Student: The target is a ClpA/ClpB-like protein from Dinghuibacter: MPNPFSARAKEVLSFASEEAIRLDDHTLDTEHLLLGLIRQGNNYALTSFRHAHIDLDKLWKEAESASLLRGHSRRKPDLRLPLSRTATKVLERAEREARSLQSALIEPEHLVLALLRHKRNRAARILEQFSLGYEEFLRNLR

The starting minibinder is: SSSSLTASAMLAIAEHFLERLKKAAKNGNGNPKGEKYSEVIARLVSYYLDLFLEFMEEEEERRRR

Co-folded model of the target and the binder:
């Protein structure tokens, strides 16, 4: 079963999971995807953010603040970090976004398109605060 | 709900942490908290691999029906 995520998209997912662990969260959610995107650092989604004049340091701080969970859970050997239901739906949408743009693999920009298409997630609400919408982001990719 | 995309994402995460664990094993002194951090990483790798295997078993059973 070939992995549909590009190398860069895999790095975004990996960094997102590291950030979720750092923040003592119990699920991998959309704000962590946003942190992973920024941390990956070399992708067209960030290029588009810069064109939209988004301050990445402020974006990072907003994404960190969206993490409401504290380290109340016991830190035992049986660590679990499942994808949230919302993050799962974003990944499914990202595959459709990649197909719509005739991409063979899911890239970081497809993750952002998915976030912006279905605005009922924390990462999309944060990006809205920076005045970034789906159509503007898509236009800046091309 | 579970999907093949979720399994693929979990596998990518597991491969990442496995690589981190291999790197930590080679460079034992490079991380001030290396032993404790490596143990946490190893447990995360095991967790993601178990989820992936459970997903693959569920997919095989679903295809037989």

Where do they meet?

Tutor: Binder helix 1 lies across target Phe5, Leu13 and Leu83 and reaches Ser17 and Glu18. Helix 2 meets the target loop around Leu81. These structures, and every judgment of binding, are computed rather than measured.

Student: Binder Arg43, in helix 2, grazes target Lys76 and Pro77. Does R43L improve, impair or maintain binding?

Tutor: It is predicted to maintain it. Leucine rests against target Leu79, but that hydrophobic contact apparently adds little. The starting design remains the parent.

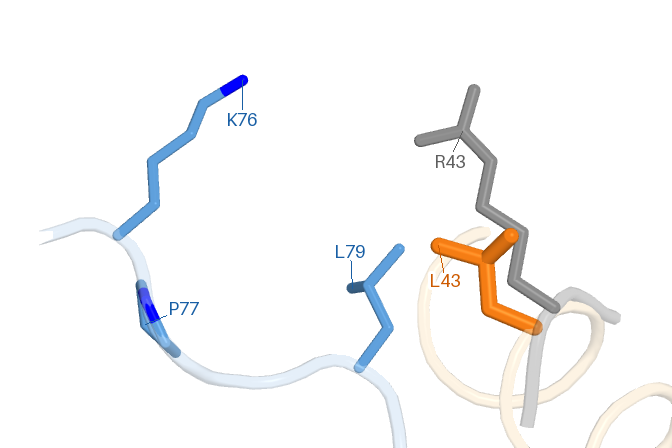
R43L is shown with the old side chain gray, the new one orange, and target Lys76, Pro77 and Leu79 blue. Dashes in these pictures mark polar contacts in a single prediction; only those that persist from model to model count as bonds in the text.

Student: In helix 1, Thr6 brushes target Leu83 and Thr88, while Arg20 forms a salt bridge with target Glu18 near Arg39. Do T6Y and R20W cost us anything?

Tutor: No, predicted binding holds, and the parent stays. Tyr6 packs against both neighbours and hydrogen-bonds to the Leu83 backbone. Trp20 lies on Glu18, giving up the salt bridge but also the like-charge encounter with Arg39. Gains and losses may cancel.

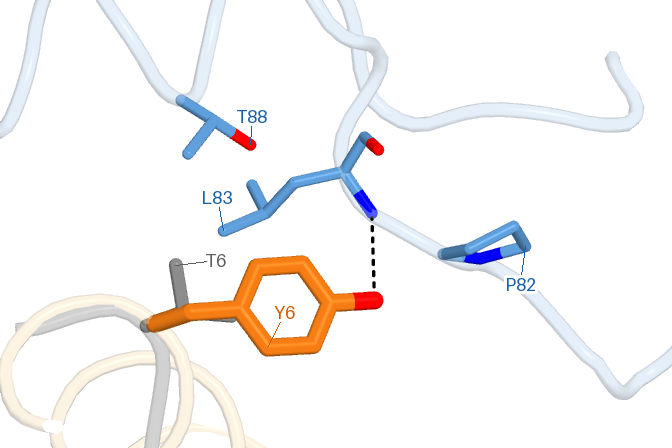
T6Y is shown with target Pro82, Leu83 and Thr88.

Student: Binder Leu5 touches target Pro4, Phe5, Glu92 and Glu95. Binder Tyr47 lies against target Arg80 and Leu81, hydrogen-bonding to the latter's backbone. True or false: L5T with Y47A changes binding very little.

Tutor: False; predicted binding deteriorates, so neither is kept. This variant cannot be placed reliably enough to read its contacts. Both mutations remove hydrophobic surface, and either could be responsible.

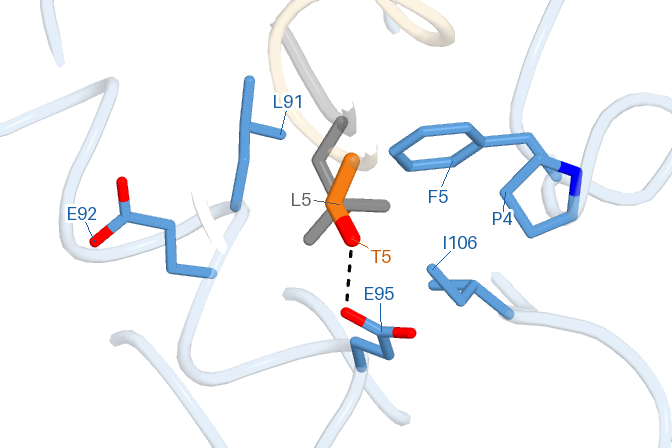
L5T is shown with target Pro4, Phe5, Glu92 and Glu95.

Student: Binder Phe17, in helix 1, sits against target Ser17, Glu18 and Ile21. Your verdict on F17Y: tighter, looser or the same?

Tutor: Tighter, as modelled, and this becomes the parent. The ring stays on Glu18 and gains a hydrogen bond to Ser17, although binder Tyr48 stops packing against target Leu81. The added hydroxyl probably suits this partly polar patch.

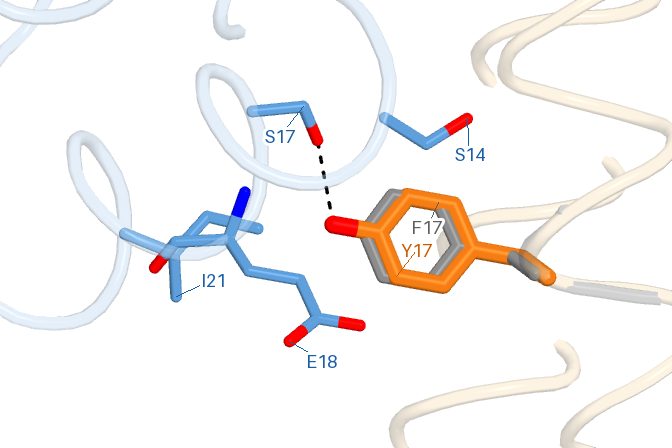
F17Y is shown with target Ser14, Ser17, Glu18 and Ile21.

Student: Binder Met10 touches target Leu83, while binder His16 meets target Ser14 and hydrogen-bonds to Glu18. What is your estimate for M10Y with H16Y?

Tutor: Predicted binding improves greatly, and both join the parent. Tyr10 covers target Pro82 and Leu83 and hydrogen-bonds to the Leu83 backbone. Tyr16 spreads over target Ser14, Phe15 and Glu18, keeping the bond to Glu18. Each ring combines broad packing with a polar anchor, a plausible reason for the gain, though their shares cannot be separated.

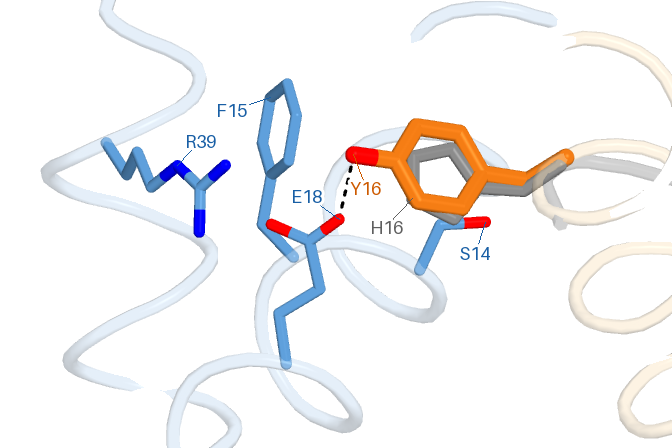
H16Y is shown with target Ser14, Phe15, Glu18 and Arg39.

Student: Binder Ser2 hydrogen-bonds to target Glu92, and binder Ala9 sits on target Phe5. Do S2P and A9Y cost anything?

Tutor: Yes, much predicted binding is lost, and both are dropped. Pro2 touches Glu92 without the hydrogen bond. Tyr9 reaches target Leu13, Leu28 and Leu83 and bonds to the Leu81 backbone, but binder Tyr10 loses its hold on Pro82 and Leu83. The new ring may displace its neighbour.

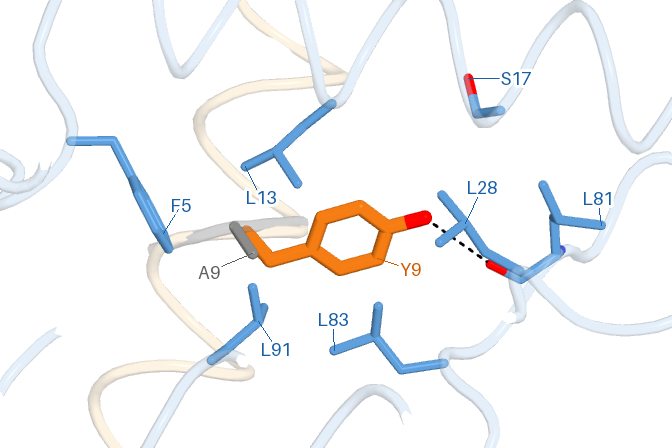
A9Y is shown with target Phe5, Leu13, Leu28, Leu81 and Leu83.

Student: Binder Tyr10 holds target Pro82 and Leu83, and Leu51 in helix 2 also touches Pro82. True or false: Y10E with L51M changes little.

Tutor: False; computed binding deteriorates sharply, so the parent stands. Glu10 only skims Leu83 and Met51 finds no lasting partner, though binder Tyr47 picks up Pro82. A carboxylate is probably a poor substitute for a ring on these nonpolar residues, but losing Leu51 may matter too.

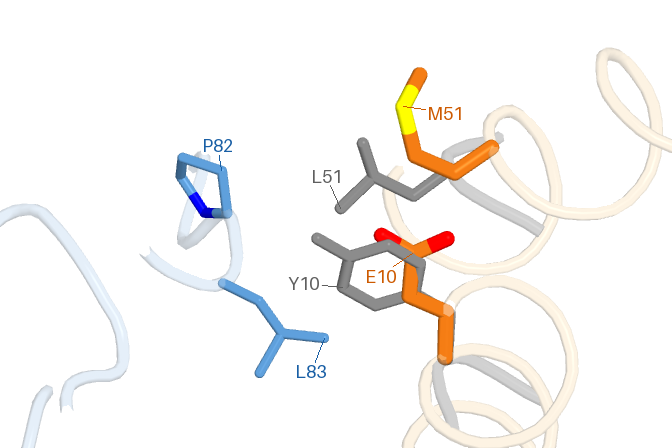
Y10E and L51M are shown with target Pro82 and Leu83.

Student: Return to binder Ala9, on target Phe5. Is A9Y alone tighter, looser or the same?

Tutor: Looser, by prediction, so alanine stays. Tyr9 again reaches target Leu28, Leu83 and the Leu81 backbone, and other contacts appear, including a salt bridge from binder Glu15 to target Lys10. However, binder Ser2 leaves target Glu92, and binder Leu5 leaves target Pro4. Bulk here seems to shift how the helix sits, outweighing the new contacts.

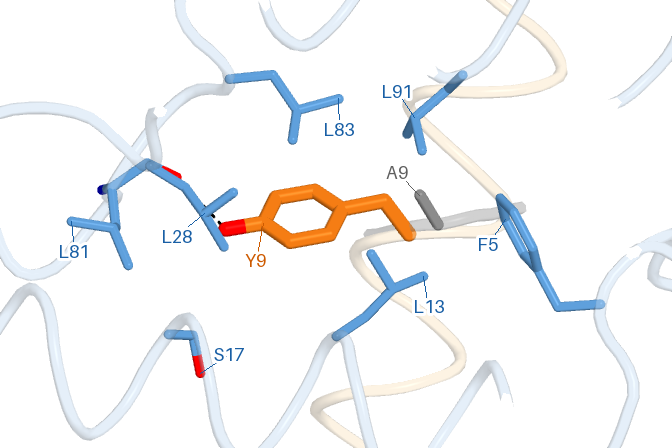
A9Y is shown with target Phe5, Leu28, Leu81 and Leu83.

Student: Binder Leu5 sits among target Pro4, Phe5, Leu91 and Glu92, with binder Tyr10 on Pro82 and Leu83. Would L5Y with Y10W improve, impair or maintain binding?

Tutor: It is expected to impair it severely, and neither is kept. Tyr5 touches only target Pro4 and Glu95. Trp10 retains the packing but lacks the backbone hydrogen bond, and binder Leu51 comes off Pro82. Either larger ring may fit poorly.

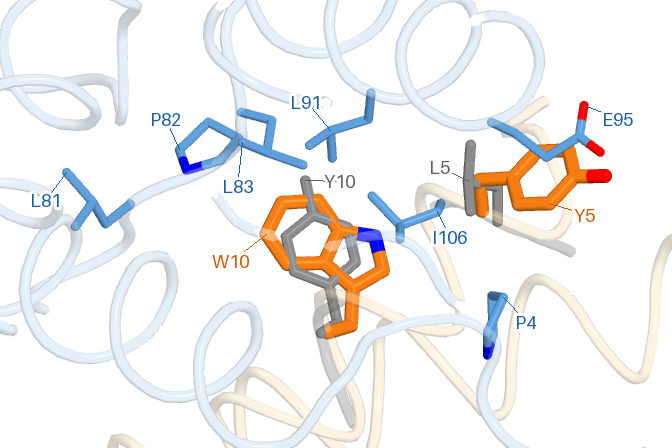
L5Y and Y10W are shown with target Pro4, Pro82, Leu83 and Glu95.

Student: Binder Ser2 bonds to target Glu92, and binder Tyr47 to the target backbone at Leu81, beside Arg80. Is there a cost to S2M with Y47Q?

Tutor: No cost is predicted, and the parent is unchanged. Met2 lies against target Thr88 and Glu92, and Gln47 against Leu79 and Arg80. Both hydrogen bonds go, while binder Tyr48 gains one to target Ser17. The lost bonds appear dispensable or compensated.

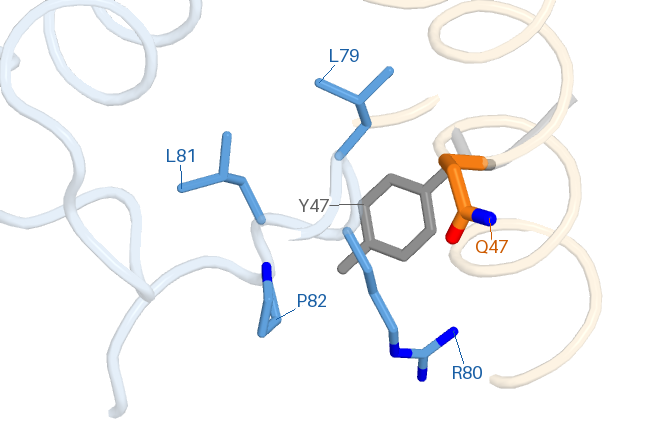
Y47Q is shown with target Leu79, Arg80, Leu81 and Pro82.

Student: Binder Leu5 occupies the patch by target Phe5 and Leu91, and binder Tyr17 hydrogen-bonds to target Ser17 and the Glu18 backbone. True or false: L5I with Y17L changes little.

Tutor: True, as modelled, so the parent stays. Ile5 keeps leucine's partners and adds target Glu95. Leu17 touches target Ser14 and Glu18 without hydrogen bonds, and nearby contacts rearrange. New packing may offset the missing hydroxyl.

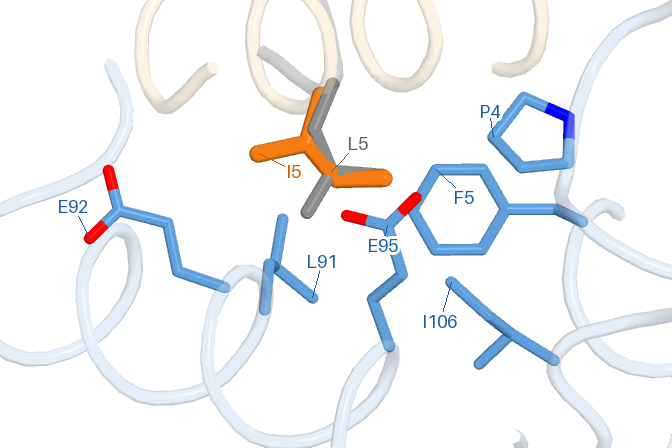
L5I is shown with target Pro4, Phe5, Leu91, Glu92 and Glu95.

Student: Binder Ala12 touches target Lys10, and binder Tyr16 spans target Ser14, Phe15 and Glu18. Your verdict on A12L with Y16D?

Tutor: Far looser in the prediction, and both are discarded. No dependable arrangement emerges to show new contacts. Aspartate would remove the ring and put a negative charge near Glu18, while leucine might crowd Lys10.

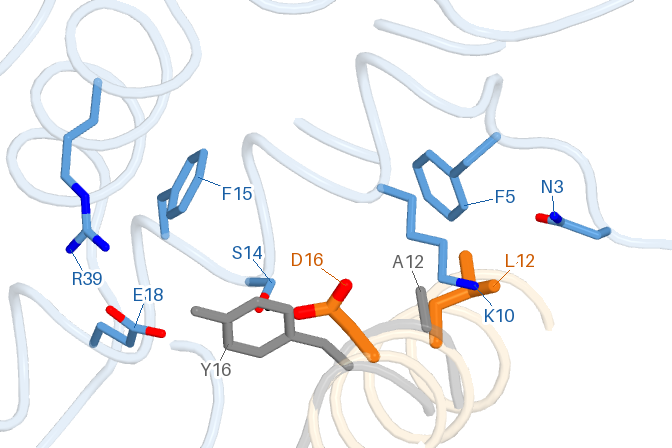
Y16D and A12L are shown with target Lys10, Ser14, Phe15 and Glu18.

Student: Binder Ser8 touches target Pro4 and Phe5, and its backbone bonds to Asn3. Binder Arg43 now rests on target Leu79. What is your estimate for S8R with R43V?

Tutor: Predicted binding is impaired, so neither is carried forward. Arg8 contacts the same three residues but loses the hydrogen bond. Val43 hardly reaches Leu79, and binder Leu51 leaves target Pro82. Any of these losses could contribute.

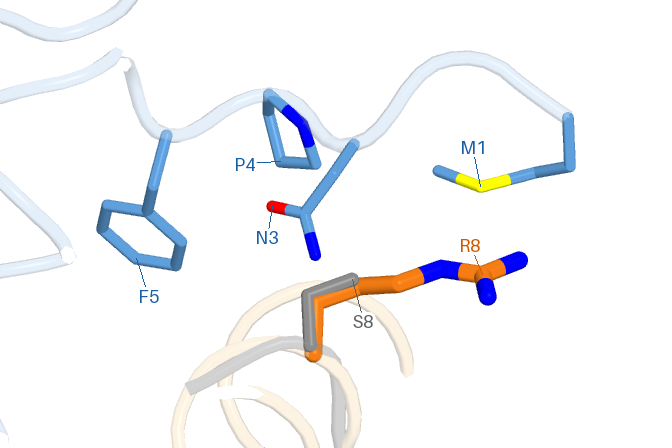
S8R is shown with target Met1, Asn3, Pro4 and Phe5.

Student: Binder Thr6 still only brushes target Leu83 and Thr88, and Tyr37 in helix 2 has no consistent target partner. Do T6M and Y37R cost anything?

Tutor: No, this variant gains predicted binding and becomes the parent. Met6 settles against target Thr88 and Leu91, plausibly filling space that threonine cannot reach. Arg37 makes no stable target contact either, so the contacts point toward methionine, though an indirect contribution from Arg37 remains possible.

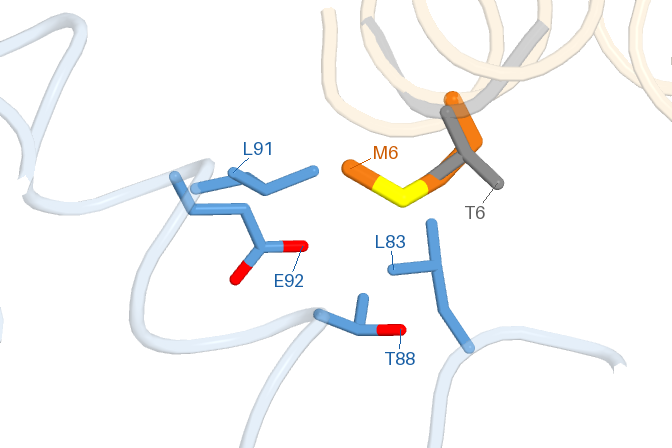
T6M is shown with target Leu83, Thr88, Leu91 and Glu92.

Student: Binder Ser2 and Tyr47 still bond to target Glu92 and the Leu81 backbone, respectively. True or false: S2P with Y47A changes little.

Tutor: True, by prediction, and the parent stands. Pro2 scarcely meets Glu92, and Ala47 touches only target Arg80. This suggests that L5T and A9Y drove the earlier losses involving these mutations, although the parents differed.

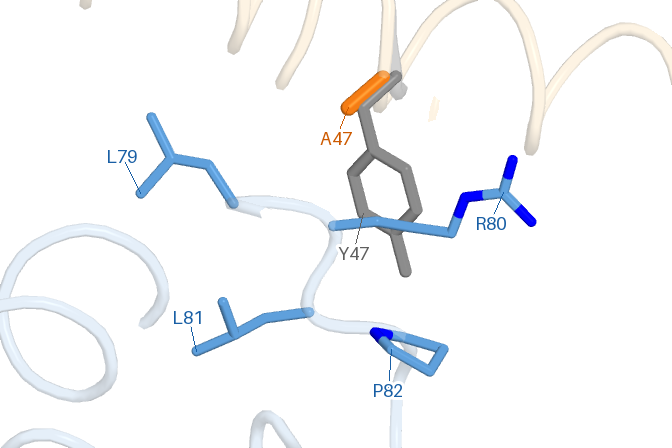
Y47A is shown with target Leu79, Arg80, Leu81 and Pro82.

Student: Binder Leu11, in helix 1, has no regular target contact, while Tyr47 lies on target Arg80 and Leu81. Is L11R with Y47A tighter, looser or the same?

Tutor: About the same, as computed, so neither is adopted. Arg11 finds no lasting partner, and Ala47 again keeps only Arg80. Despite its contacts, the tyrosine seems to contribute little.

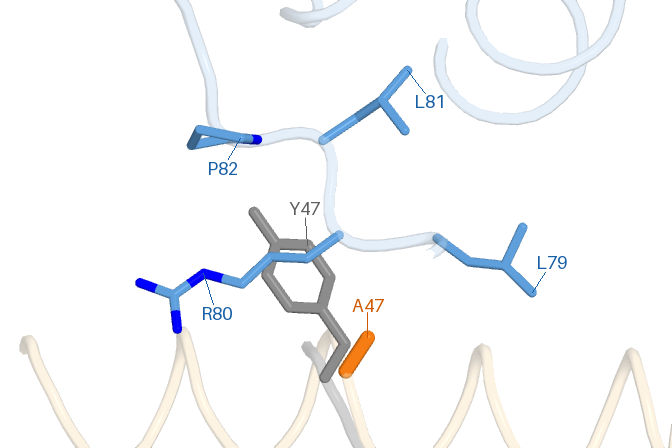
Y47A is shown beside the target loop from Leu79 to Pro82.

Student: Which design is best overall?

Tutor: The one carrying T6M, M10Y, H16Y, F17Y and Y37R. Its interface is modelled with confidence, and it is predicted to bind far better than the start: SSSSLMASAYLAIAEYYLERLKKAAKNGNGNPKGEKRSEVIARLVSYYLDLFLEFMEEEEERRRR

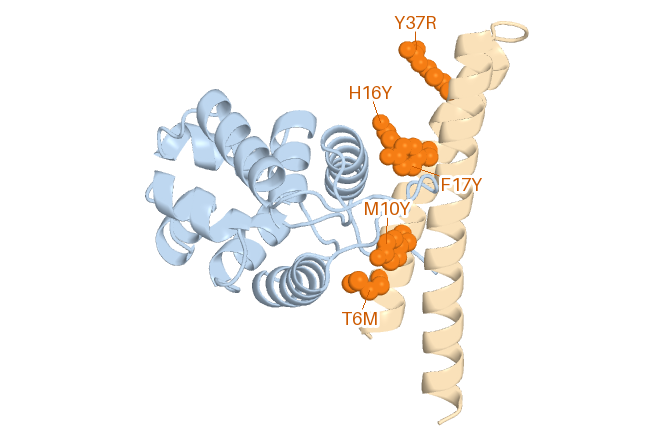
The final complex is shown with the target pale blue, the binder pale orange, and side chains that differ from the start as orange spheres.

Student: What does this target want from a binder?

Tutor: The predictions favor an interface carried mainly by helix 1. Tyrosines at binder positions 10 and 16, introduced together, pack and hydrogen-bond at target Leu83 and Glu18. At binder position 17, tyrosine beats phenylalanine, though leucine is tolerated alongside L5I. Aliphatic chains suit the patch around target Leu91: leucine or isoleucine at binder position 5, and probably methionine at 6. Binder positions 2 and 47 are forgiving.

The predictions also favor keeping binder Ala9 small. Paired mutations suggest, less certainly, avoiding bulk at 8 and 12, acids at 10 and 16, tryptophan at 10, and threonine or tyrosine at 5.